# Reading a mixed-charge epitope: an antibody Fv against a DUF424 family protein

The difficulty with this site is that it offers no single kind of chemistry. Acidic side chains sit close to lysines, a few nonpolar residues lie between them, and stretches of exposed backbone want hydrogen-bond partners. A binder has to match charge in one place, pack in another, and avoid burying a polar group with nothing to pair with. The target is a DUF424 family protein from Candidatus Woesearchaeota archaeon, and the binder is an antibody Fv.

Target: MIYVKLHQSEHSEILAVCDEELIGKTFTEEDKEIKVSKEFFQGELLSEEDTIKILKDCTNANIIGKKAINCALDAAIISKENIFSCGGIVHAQYYSLK

Starting Fv: VH: QVQLQQSGADLVRPGASVKLSCTASGFTITEFQIHWVKQRPEQGLEWIGRIVPYNGETKYAPKFQDKATLTADTSSNTAYLQLSSLTSEDTAVYYCGRGFSLNSWGQGTTLTVSS VL: DIVMTQSQKLMSTSVGDRVSITCKASQIISRFLAWYQQKPGQSPKPLIYLASNRHTGVPDRFTGSGSGTDFTLTINNVQSDDLADYFCLQNYETPLTFGAGTKLELK

Predicted structure:
Amino acid sequence: MIYVKLHQSEHSEILAVCDEELIGKTFTEEDKEIKVSKEFFQGELLSEEDTIKILKDCTNANIIGKKAINCALDAAIISKENIFSCGGIVHAQYYSLK
Amino acid sequence: QVQLQQSGADLVRPGASVKLSCTASGFTITEFQIHWVKQRPEQGLEWIGRIVPYNGETKYAPKFQDKATLTADTSSNTAYLQLSSLTSEDTAVYYCGRGFSLNSWGQGTTLTVSS
Amino acid sequence: DIVMTQSQKLMSTSVGDRVSITCKASQIISRFLAWYQQKPGQSPKPLIYLASNRHTGVPDRFTGSGSGTDFTLTINNVQSDDLADYFCLQNYETPLTFGAGTKLELK
Repeated sequence: MIYVKLHQSEHSEILAVCDEELIGKTFTEEDKEIKVSKEFFQGELLSEEDTIKILKDCTNANIIGKKAINCALDAAIISKENIFSCGGIVHAQYYSLK
Repeated sequence: QVQLQQSGADLVRPGASVKLSCTASGFTITEFQIHWVKQRPEQGLEWIGRIVPYNGETKYAPKFQDKATLTADTSSNTAYLQLSSLTSEDTAVYYCGRGFSLNSWGQGTTLTVSS
Repeated sequence: DIVMTQSQKLMSTSVGDRVSITCKASQIISRFLAWYQQKPGQSPKPLIYLASNRHTGVPDRFTGSGSGTDFTLTINNVQSDDLADYFCLQNYETPLTFGAGTKLELK
């Protein structure tokens, strides 16, 4: 299962997507840090299939974790070149790219 | 102050084409999907399609595939719905809406196709 | 196409009551359901997205619930300003489809 949270503001619409088990954790590598904060990521708990569907139609996304990244790859919104790692955790950001 | 301002009411003849506009203020349309919806009293709300203005990608309901053309002009922050080969069935109110969940709607444009 | 069914076309209520408006999908749509309010001569007003999330400015007496095929919009402490038509929308797959609406009126 994957957490998906839609953040809507006057200026943007962004999906926060992370593997369920990563919620609330912090990952560090040298001078880099990723916080999977509950405030930003803990939204609806969706299947991988449903996560792929919502990602296909998004314009901006923050994606953390192996399952979430695989969903974004399957949705064709990111490519392998856009995937980074920190502290053993993979992540990507998508900003209106095809 | 998110707003979608639609073009005014129009009266057209059968067989003609019309281009309806939807201009955004308070946000940039490249950050959102723009959807178009048709409303008639007896048929309710019908989704026409949506455009991703950043790259021009479109999806249409099959019913509107050969009727509607969605375009966007990012420099004017405006989305467009073109309807072709108009008939009386095209008489309706047309709305634009933004985002995944249509979280803001224009005021609607009334189109009347004379018999 | 996914058919969205609102089985009650008209519901009568009193100010202060709790009302539940239902919407049923013809197939599983997970949580990809939105609710809108519409008054005569106005465009639809967004209420709920992803089954249970309120849009900004929507009073907390409006709550959405459900997943899969069965969804409910609950209005607690109904006020005269809540008298309107209410529509559901599925955004699980294209074409997006709306329910036919439920009109809420005073007894």

Every structure and every binding effect described here is a computer prediction, not a laboratory measurement. HC and LC mark the binder's heavy and light chains, and residues without a prefix belong to the target. Numbering simply counts along each chain, so it differs from the usual antibody schemes.

The acids at the site include E13, E44, E49, D50 and D57. The lysines K53, K56 and K98 are interspersed with them, and L6, I54 and L97 supply nonpolar surface. The starting Fv has no confidently predicted placement on the target, so its own contacts can't be read.

## D57 and its surroundings: CDR-H2 and CDR-L3

The first variant is HC V52K + LC T94Y, and it is predicted to boost binding by a large margin, so it becomes the incumbent. With no reliable earlier placement, only the new contacts can be described. HC K52, in CDR-H2, forms a salt bridge with D57, and its side chain hydrogen-bonds to the backbone of K56. LC Y94, in CDR-L3, hydrogen-bonds to D57 and packs against it. A plausible reason is that the acid gains a positive partner and a polar aromatic one, though the pair can't be split into separate contributions.

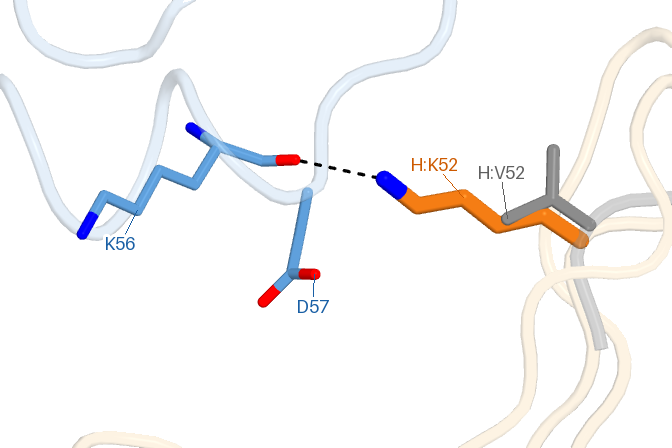
HC V52K near target residues K56 and D57, with the old side chain in gray, the new one in orange and the target's residues in blue. Dashes in these pictures mark polar contacts in a single prediction; the description keeps to bonds found in a majority of the models.

Next comes HC Y54G + LC L96H, which is predicted to boost binding again, plainly rather than hugely, and is carried forward. HC Y54 had hydrogen-bonded to Y94 of the target and packed on S96. HC G54 gives that up for a backbone-to-backbone hydrogen bond with K98. LC H96 makes only marginal contact with D57, where LC L96 had no steady contact. Nearby, HC K52 now also reaches the backbone of C58, and HC N55 and HC F100 pick up packing on S96 and D57. One inference is that removing the bulky ring lets the loop sit closer, but the histidine arrives at the same time.

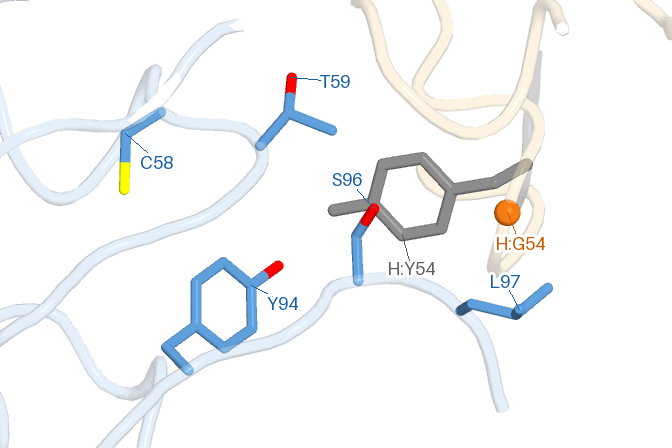
HC Y54G near target residues C58, T59, Y94, S96 and L97.

## The S96–K98 stretch and the H11–E13 loop: CDR-H1, CDR-H2 and CDR-L1

HC N55A + LC F32L is predicted to diminish binding severely, and the incumbent stays. HC N55 packs on S96 and K98, whereas HC A55 only grazes S96. On the light chain, LC F32 lies across L46, D50, K53 and I54, while LC L32 keeps just a faint contact with I54. The likely cause is lost packing surface, since both replacements are smaller. How much each one costs is unknown.

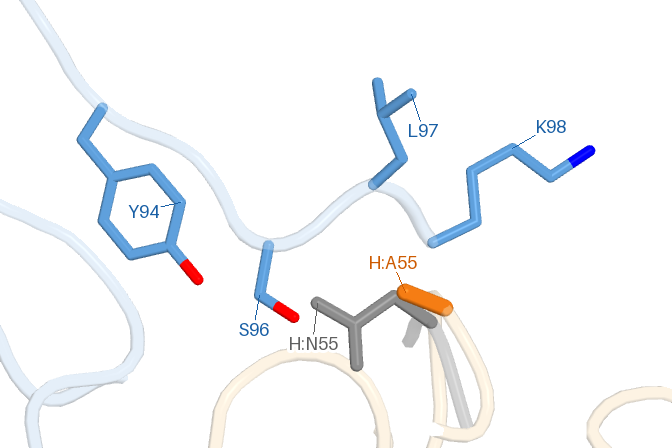
HC N55A near target residues Y94, S96, L97 and K98.

For HC F32K + HC G54T, binding is again predicted to diminish by a large margin, and the incumbent is kept. HC F32, in CDR-H1, packs on H11, S12 and E13, and HC G54 holds its backbone hydrogen bond with K98. The variant has no confident placement, so there are no new contacts to compare. A lysine could in principle pair with E13, but the prediction gives no sign that it does.

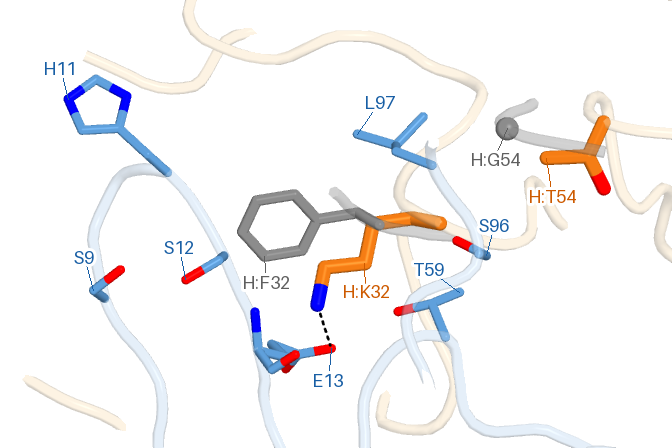
HC F32K and HC G54T near target residues S9, H11, S12, E13, T59, S96 and L97.

## The E49–K53 helix: CDR-L1 and CDR-L3

HC T28S + LC Y92R is predicted to boost binding, a plain improvement, and becomes the incumbent. HC position 28 has no steady contact with the target before or after. LC Y92 hydrogen-bonds to D50 and packs on K53. LC R92 forms salt bridges with both E49 and D50 and still packs on K53, despite having a like charge close by. The match with two acids is a reasonable explanation, tempered by the lysine next door and by the second replacement. Elsewhere, HC E31 gains packing on S12, and the HC G54 bond with K98 drops out.

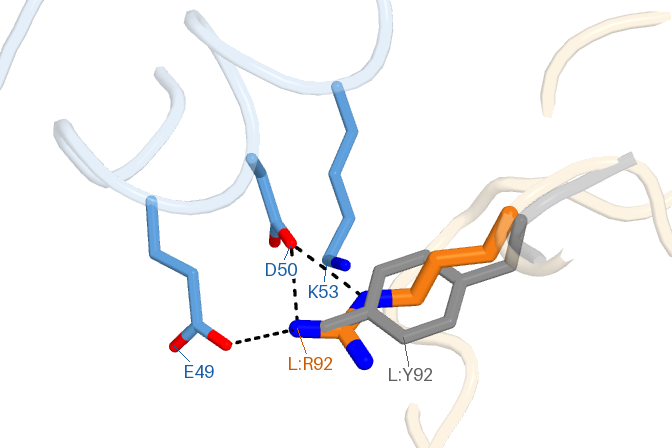
LC Y92R near target residues E49, D50 and K53.

LC S30F + LC Y94H is predicted to diminish binding by a large margin, leaving the incumbent in place. LC S30 hydrogen-bonds to D50, while LC F30 can only pack on it. LC H94 retains both the hydrogen bond and the packing that LC Y94 has on D57. Other light-chain contacts disappear: LC F32 on D50, LC Y49 on L6, and LC N53 with E44. It may be that a large nonpolar ring suits this acidic spot poorly, but the histidine can't be ruled out as a contributor.

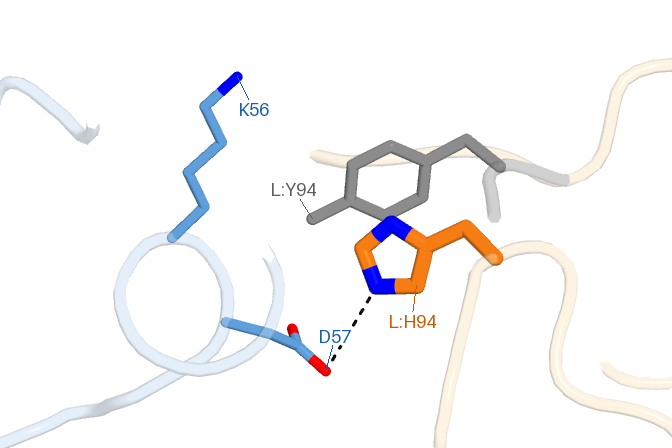
LC Y94H near target residues K56 and D57.

## D57, T59 and S96: CDR-H1 and CDR-H2

HC Q33L, a single replacement in CDR-H1, is predicted to boost binding plainly, and it joins the incumbent. The HC Q33 side chain hydrogen-bonds to the backbone of D57 and packs on that residue, while its own backbone bonds to T59. HC L33 drops these hydrogen bonds and packs on D57 and T59 instead. Around it, the HC G54 bond with K98 returns and HC K52 packs on S96, but HC E31, HC R98 and HC S101 lose polar contacts with N60, the S9 backbone and Q8. The inference is that a compact nonpolar side chain fits here without needing a polar partner.

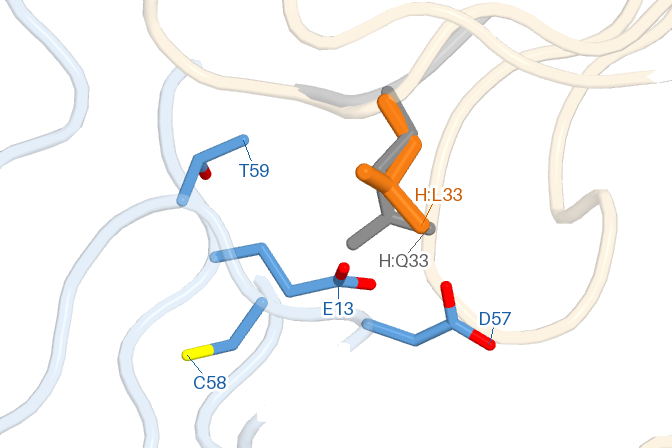
HC Q33L near target residues E13, D57, C58 and T59.

With HC G54Y + LC R92Y, binding is predicted to diminish plainly, so the incumbent is unchanged. HC Y54 gains a good deal on paper: packing on T59, Y94 and S96, plus a hydrogen bond to Y94. In exchange, the bond between HC G54 and K98 goes, HC N55 loses both its backbone bond and its packing on S96, and HC K52 stops packing there too. LC Y92 swaps the salt bridges of LC R92 for one hydrogen bond to D50, keeping its packing on K53. Perhaps the added bulk at HC 54 crowds out its neighbors, though the light-chain replacement may matter as well.

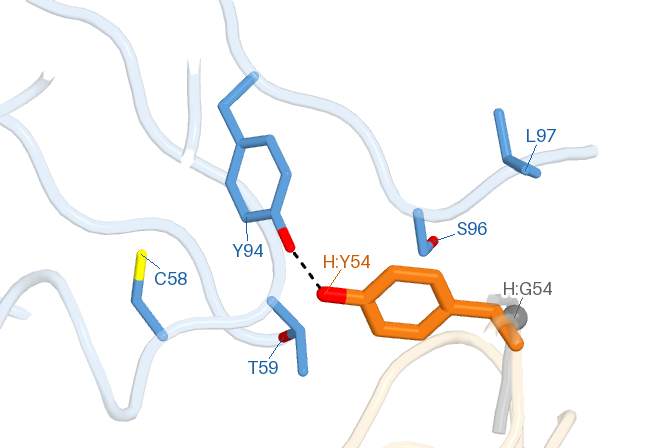
HC G54Y near target residues C58, T59, Y94, S96 and L97.

## L6, I54 and D57: CDR-H3 with CDR-H2

HC F100G is predicted to diminish binding by a large margin, and the incumbent holds. HC F100, in CDR-H3, packs on L6, I54 and D57, and its backbone hydrogen-bonds to E13. HC G100 keeps the backbone bond and loses all the packing. Because nothing else is replaced, the loss can be traced to this side chain, most likely to its aromatic, nonpolar surface.

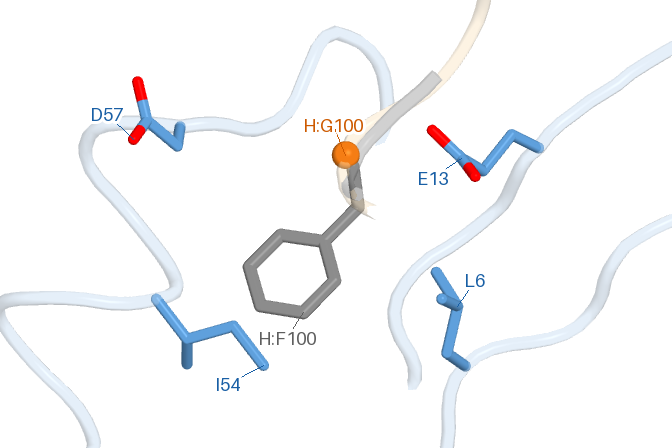
HC F100G near target residues L6, E13, I54 and D57.

HC K52A + HC F100N also brings a large predicted drop in binding and is not carried forward. The HC K52 side chain hydrogen-bonds to the backbone of K56 and C58 and to the Y94 side of the site, and it packs on S96. HC A52 makes no steady contact at all. HC N100 hydrogen-bonds to D57 and packs on it, but no longer covers L6 or I54. Both changes remove contacts, and since emptying HC 100 is costly by itself, the share owed to the lysine stays open.

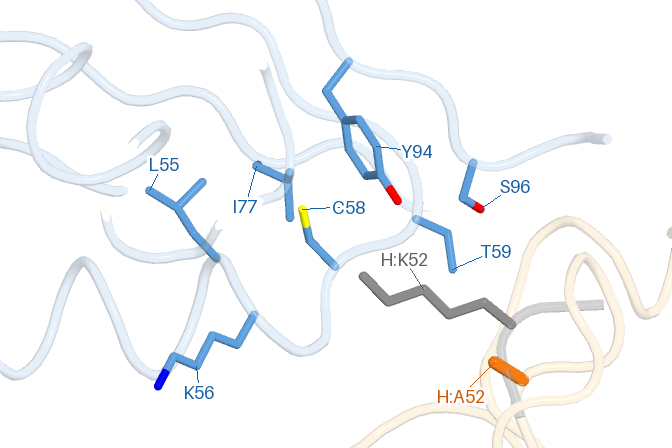
HC K52A near target residues L55, K56, C58, T59, I77, Y94 and S96.

## E13, D57 and L97: CDR-H1, CDR-H2 and CDR-H3

HC L33F + HC G99R is predicted to diminish binding severely, so the incumbent remains. The local contacts suggest otherwise: HC F33 packs on D57, C58 and T59, one residue more than HC L33 reaches. HC R99 forms a salt bridge with E13 and hydrogen-bonds to the backbone of S9 and S12, where HC G99 had only a slight contact with E13. Some neighbors do lose ground, including HC F32 on H11 and HC R50 with the K56 backbone. The contacts alone don't account for so large a drop.

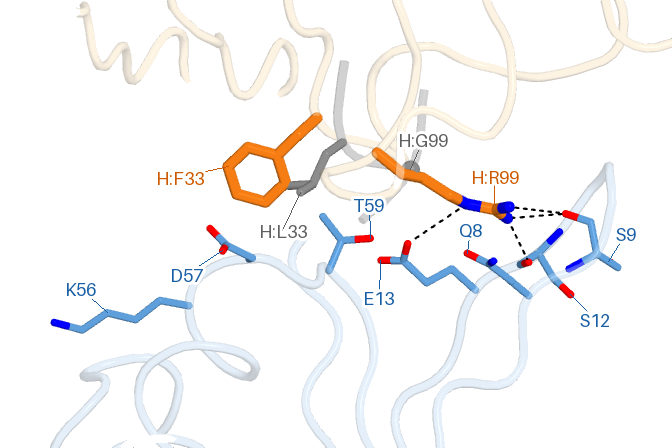
HC L33F and HC G99R near target residues Q8, S9, S12, E13, K56, D57 and T59.

HC T30S + HC L33R is another variant predicted to diminish binding by a large margin, and it is set aside. HC S30 packs on L97, where HC T30 had only slight contacts. HC R33 forms a salt bridge with E13, and its side chain hydrogen-bonds to the backbone of D57. Meanwhile HC R50 loses the K56 backbone, HC K52 its packing on S96, and HC G54 its bond with K98. A charged side chain may be costly in a spot where leucine simply packs.

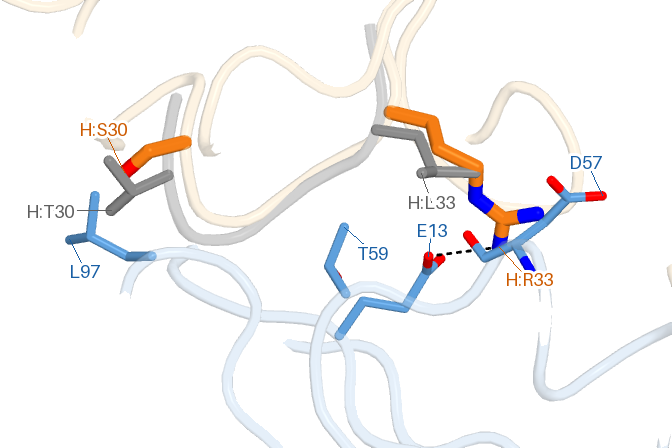
HC T30S and HC L33R near target residues E13, D57, T59 and L97.

In HC G54D + LC Y49R, predicted binding falls sharply once more, and the incumbent stands. HC D54 hydrogen-bonds to S96 and packs on S96 and L97, giving up the backbone bond with K98. LC Y49, a framework residue, packs on L6 and Q8, whereas LC R49 only hydrogen-bonds to Q8. Losing an aromatic ring from nonpolar L6 is a plausible part of the cause, but the two replacements can't be separated.

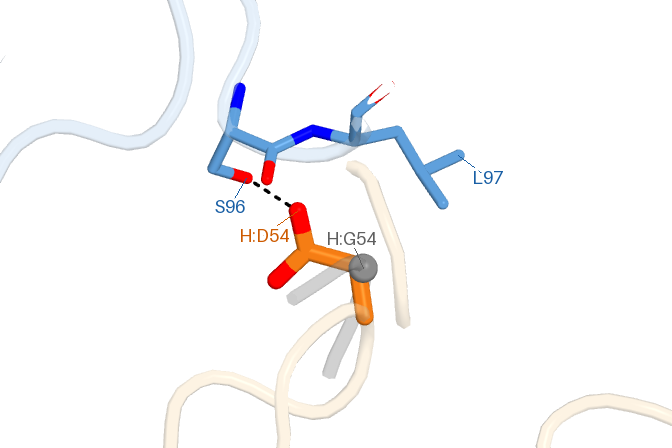
HC G54D near target residues S96 and L97.

## H11, S96 and the E49–K53 helix: CDR-H1, CDR-H2 and the light chain

HC G26N leaves predicted binding about level, and the incumbent is retained. The backbone of HC 26 hydrogen-bonds to H11 with either residue. The asparagine side chain adds no contact, which fits the flat result.

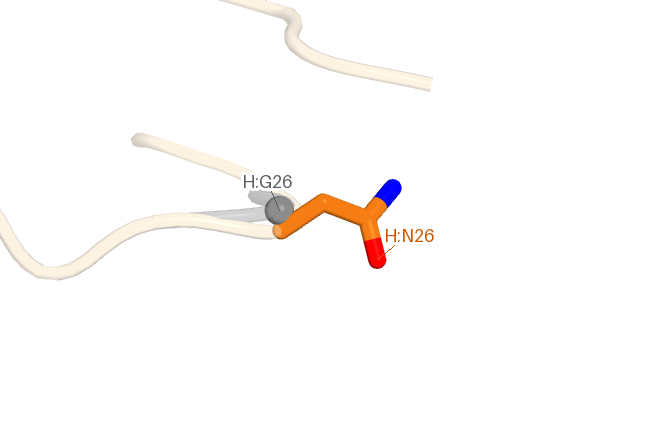
HC G26N, with no target residue close enough to be drawn.

HC N55T likewise makes no real difference to predicted binding, and it isn't adopted. HC T55 keeps the packing on S96 and L97 but loses the backbone-to-backbone bond with S96. Retained packing is probably what matters, as threonine is closer to asparagine in size than alanine is.

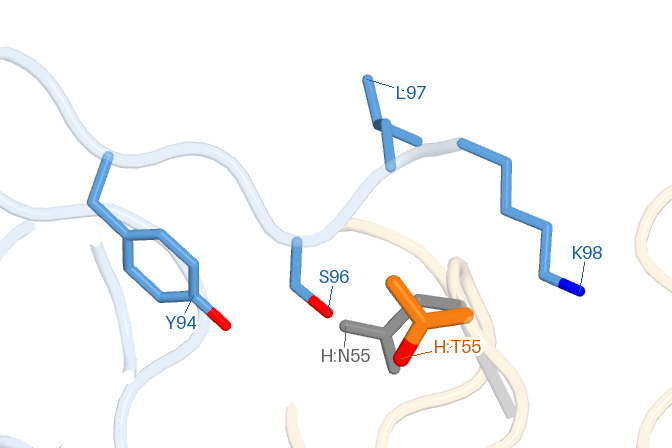
HC N55T near target residues Y94, S96, L97 and K98.

HC E31D + LC R92Y is predicted to bind about as well as the incumbent, which stays as it is. HC D31 keeps the backbone bond to T59 and adds a hydrogen bond to Y95, but loses packing on S12. LC Y92 trades salt bridges with E49 and D50 for a hydrogen bond to D50 and packing on D50 and K53. Tyrosine may therefore serve nearly as well as arginine at LC 92, unless the two replacements offset each other.

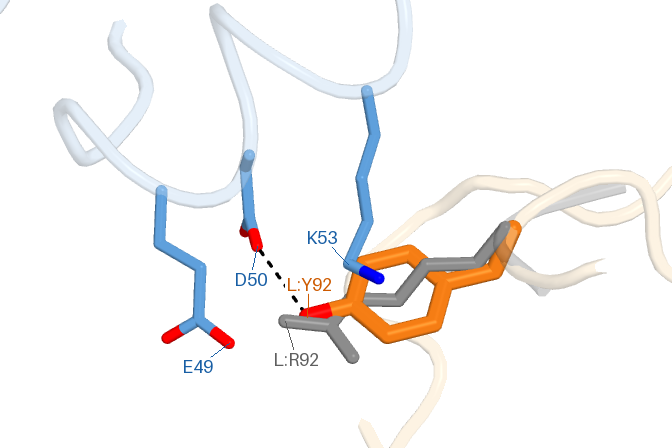
LC R92Y near target residues E49, D50 and K53.

HC F32T + LC S30Y is predicted to diminish binding by a large margin, and the incumbent is kept. HC F32 packs on H11, S12 and E13, while HC T32 offers only a backbone bond to T59. LC Y30 packs on L46 and D50 in place of the hydrogen bond from LC S30 to D50. The missing aromatic surface over the H11–E13 loop is a likely contributor, with the light-chain share unresolved.

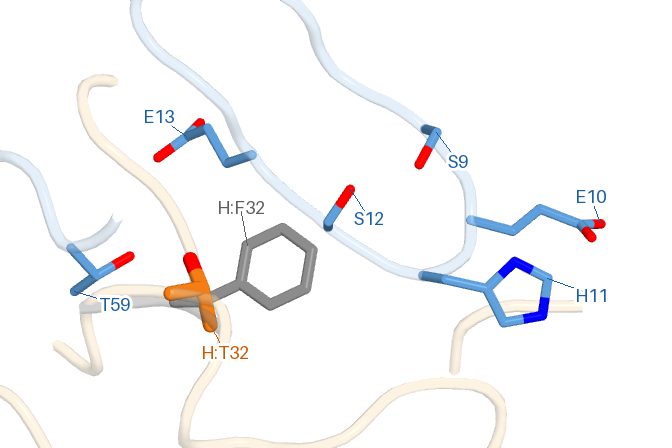
HC F32T near target residues S9, E10, H11, S12, E13 and T59.

The best design overall is thus the incumbent set by HC Q33L. It carries HC T28S, Q33L, V52K and Y54G with LC Y92R, T94Y and L96H, and its predicted binding is far better than that of the start.

Final Fv: VH: QVQLQQSGADLVRPGASVKLSCTASGFSITEFLIHWVKQRPEQGLEWIGRIKPGNGETKYAPKFQDKATLTADTSSNTAYLQLSSLTSEDTAVYYCGRGFSLNSWGQGTTLTVSS VL: DIVMTQSQKLMSTSVGDRVSITCKASQIISRFLAWYQQKPGQSPKPLIYLASNRHTGVPDRFTGSGSGTDFTLTINNVQSDDLADYFCLQNREYPHTFGAGTKLELK

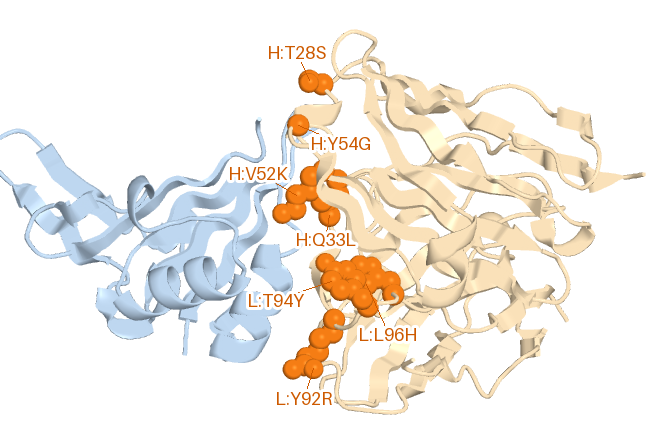
The whole final complex, with the target in pale blue, the binder in pale orange and the side chains that differ from the start as orange spheres.

## What this target wants from a binder

The predictions favor an aromatic side chain at HC 100, packed over L6, I54 and D57. This is the clearest lesson, because glycine there is costly on its own. HC 33 favors leucine over glutamine, also in a single replacement. Arginine and phenylalanine there appear only in poor pairs, so the case against them is weaker.

Around D57 and the K56–C58 backbone, lysine at HC 52 and tyrosine at LC 94 look favorable, though neither is tested alone. Glycine is the safest choice at HC 54: threonine, tyrosine and aspartate all occur in variants predicted to be worse, each with a partner. HC 55 accepts asparagine or threonine, while alanine is doubtful.

Phenylalanine at HC 32 suits the H11–E13 loop, and both of its replacements sit in poor pairs. On the light chain, aromatics at 32 and 49 and a small polar serine at 30 are worth keeping, with the same caution. LC 92 should address E49 and D50, and either arginine or tyrosine seems able to do so.

What to avoid is trading packing for isolated polar contacts. Several variants gain a salt bridge or a hydrogen bond and are still predicted to bind less well, so a new contact is worth little if its neighbors lose theirs.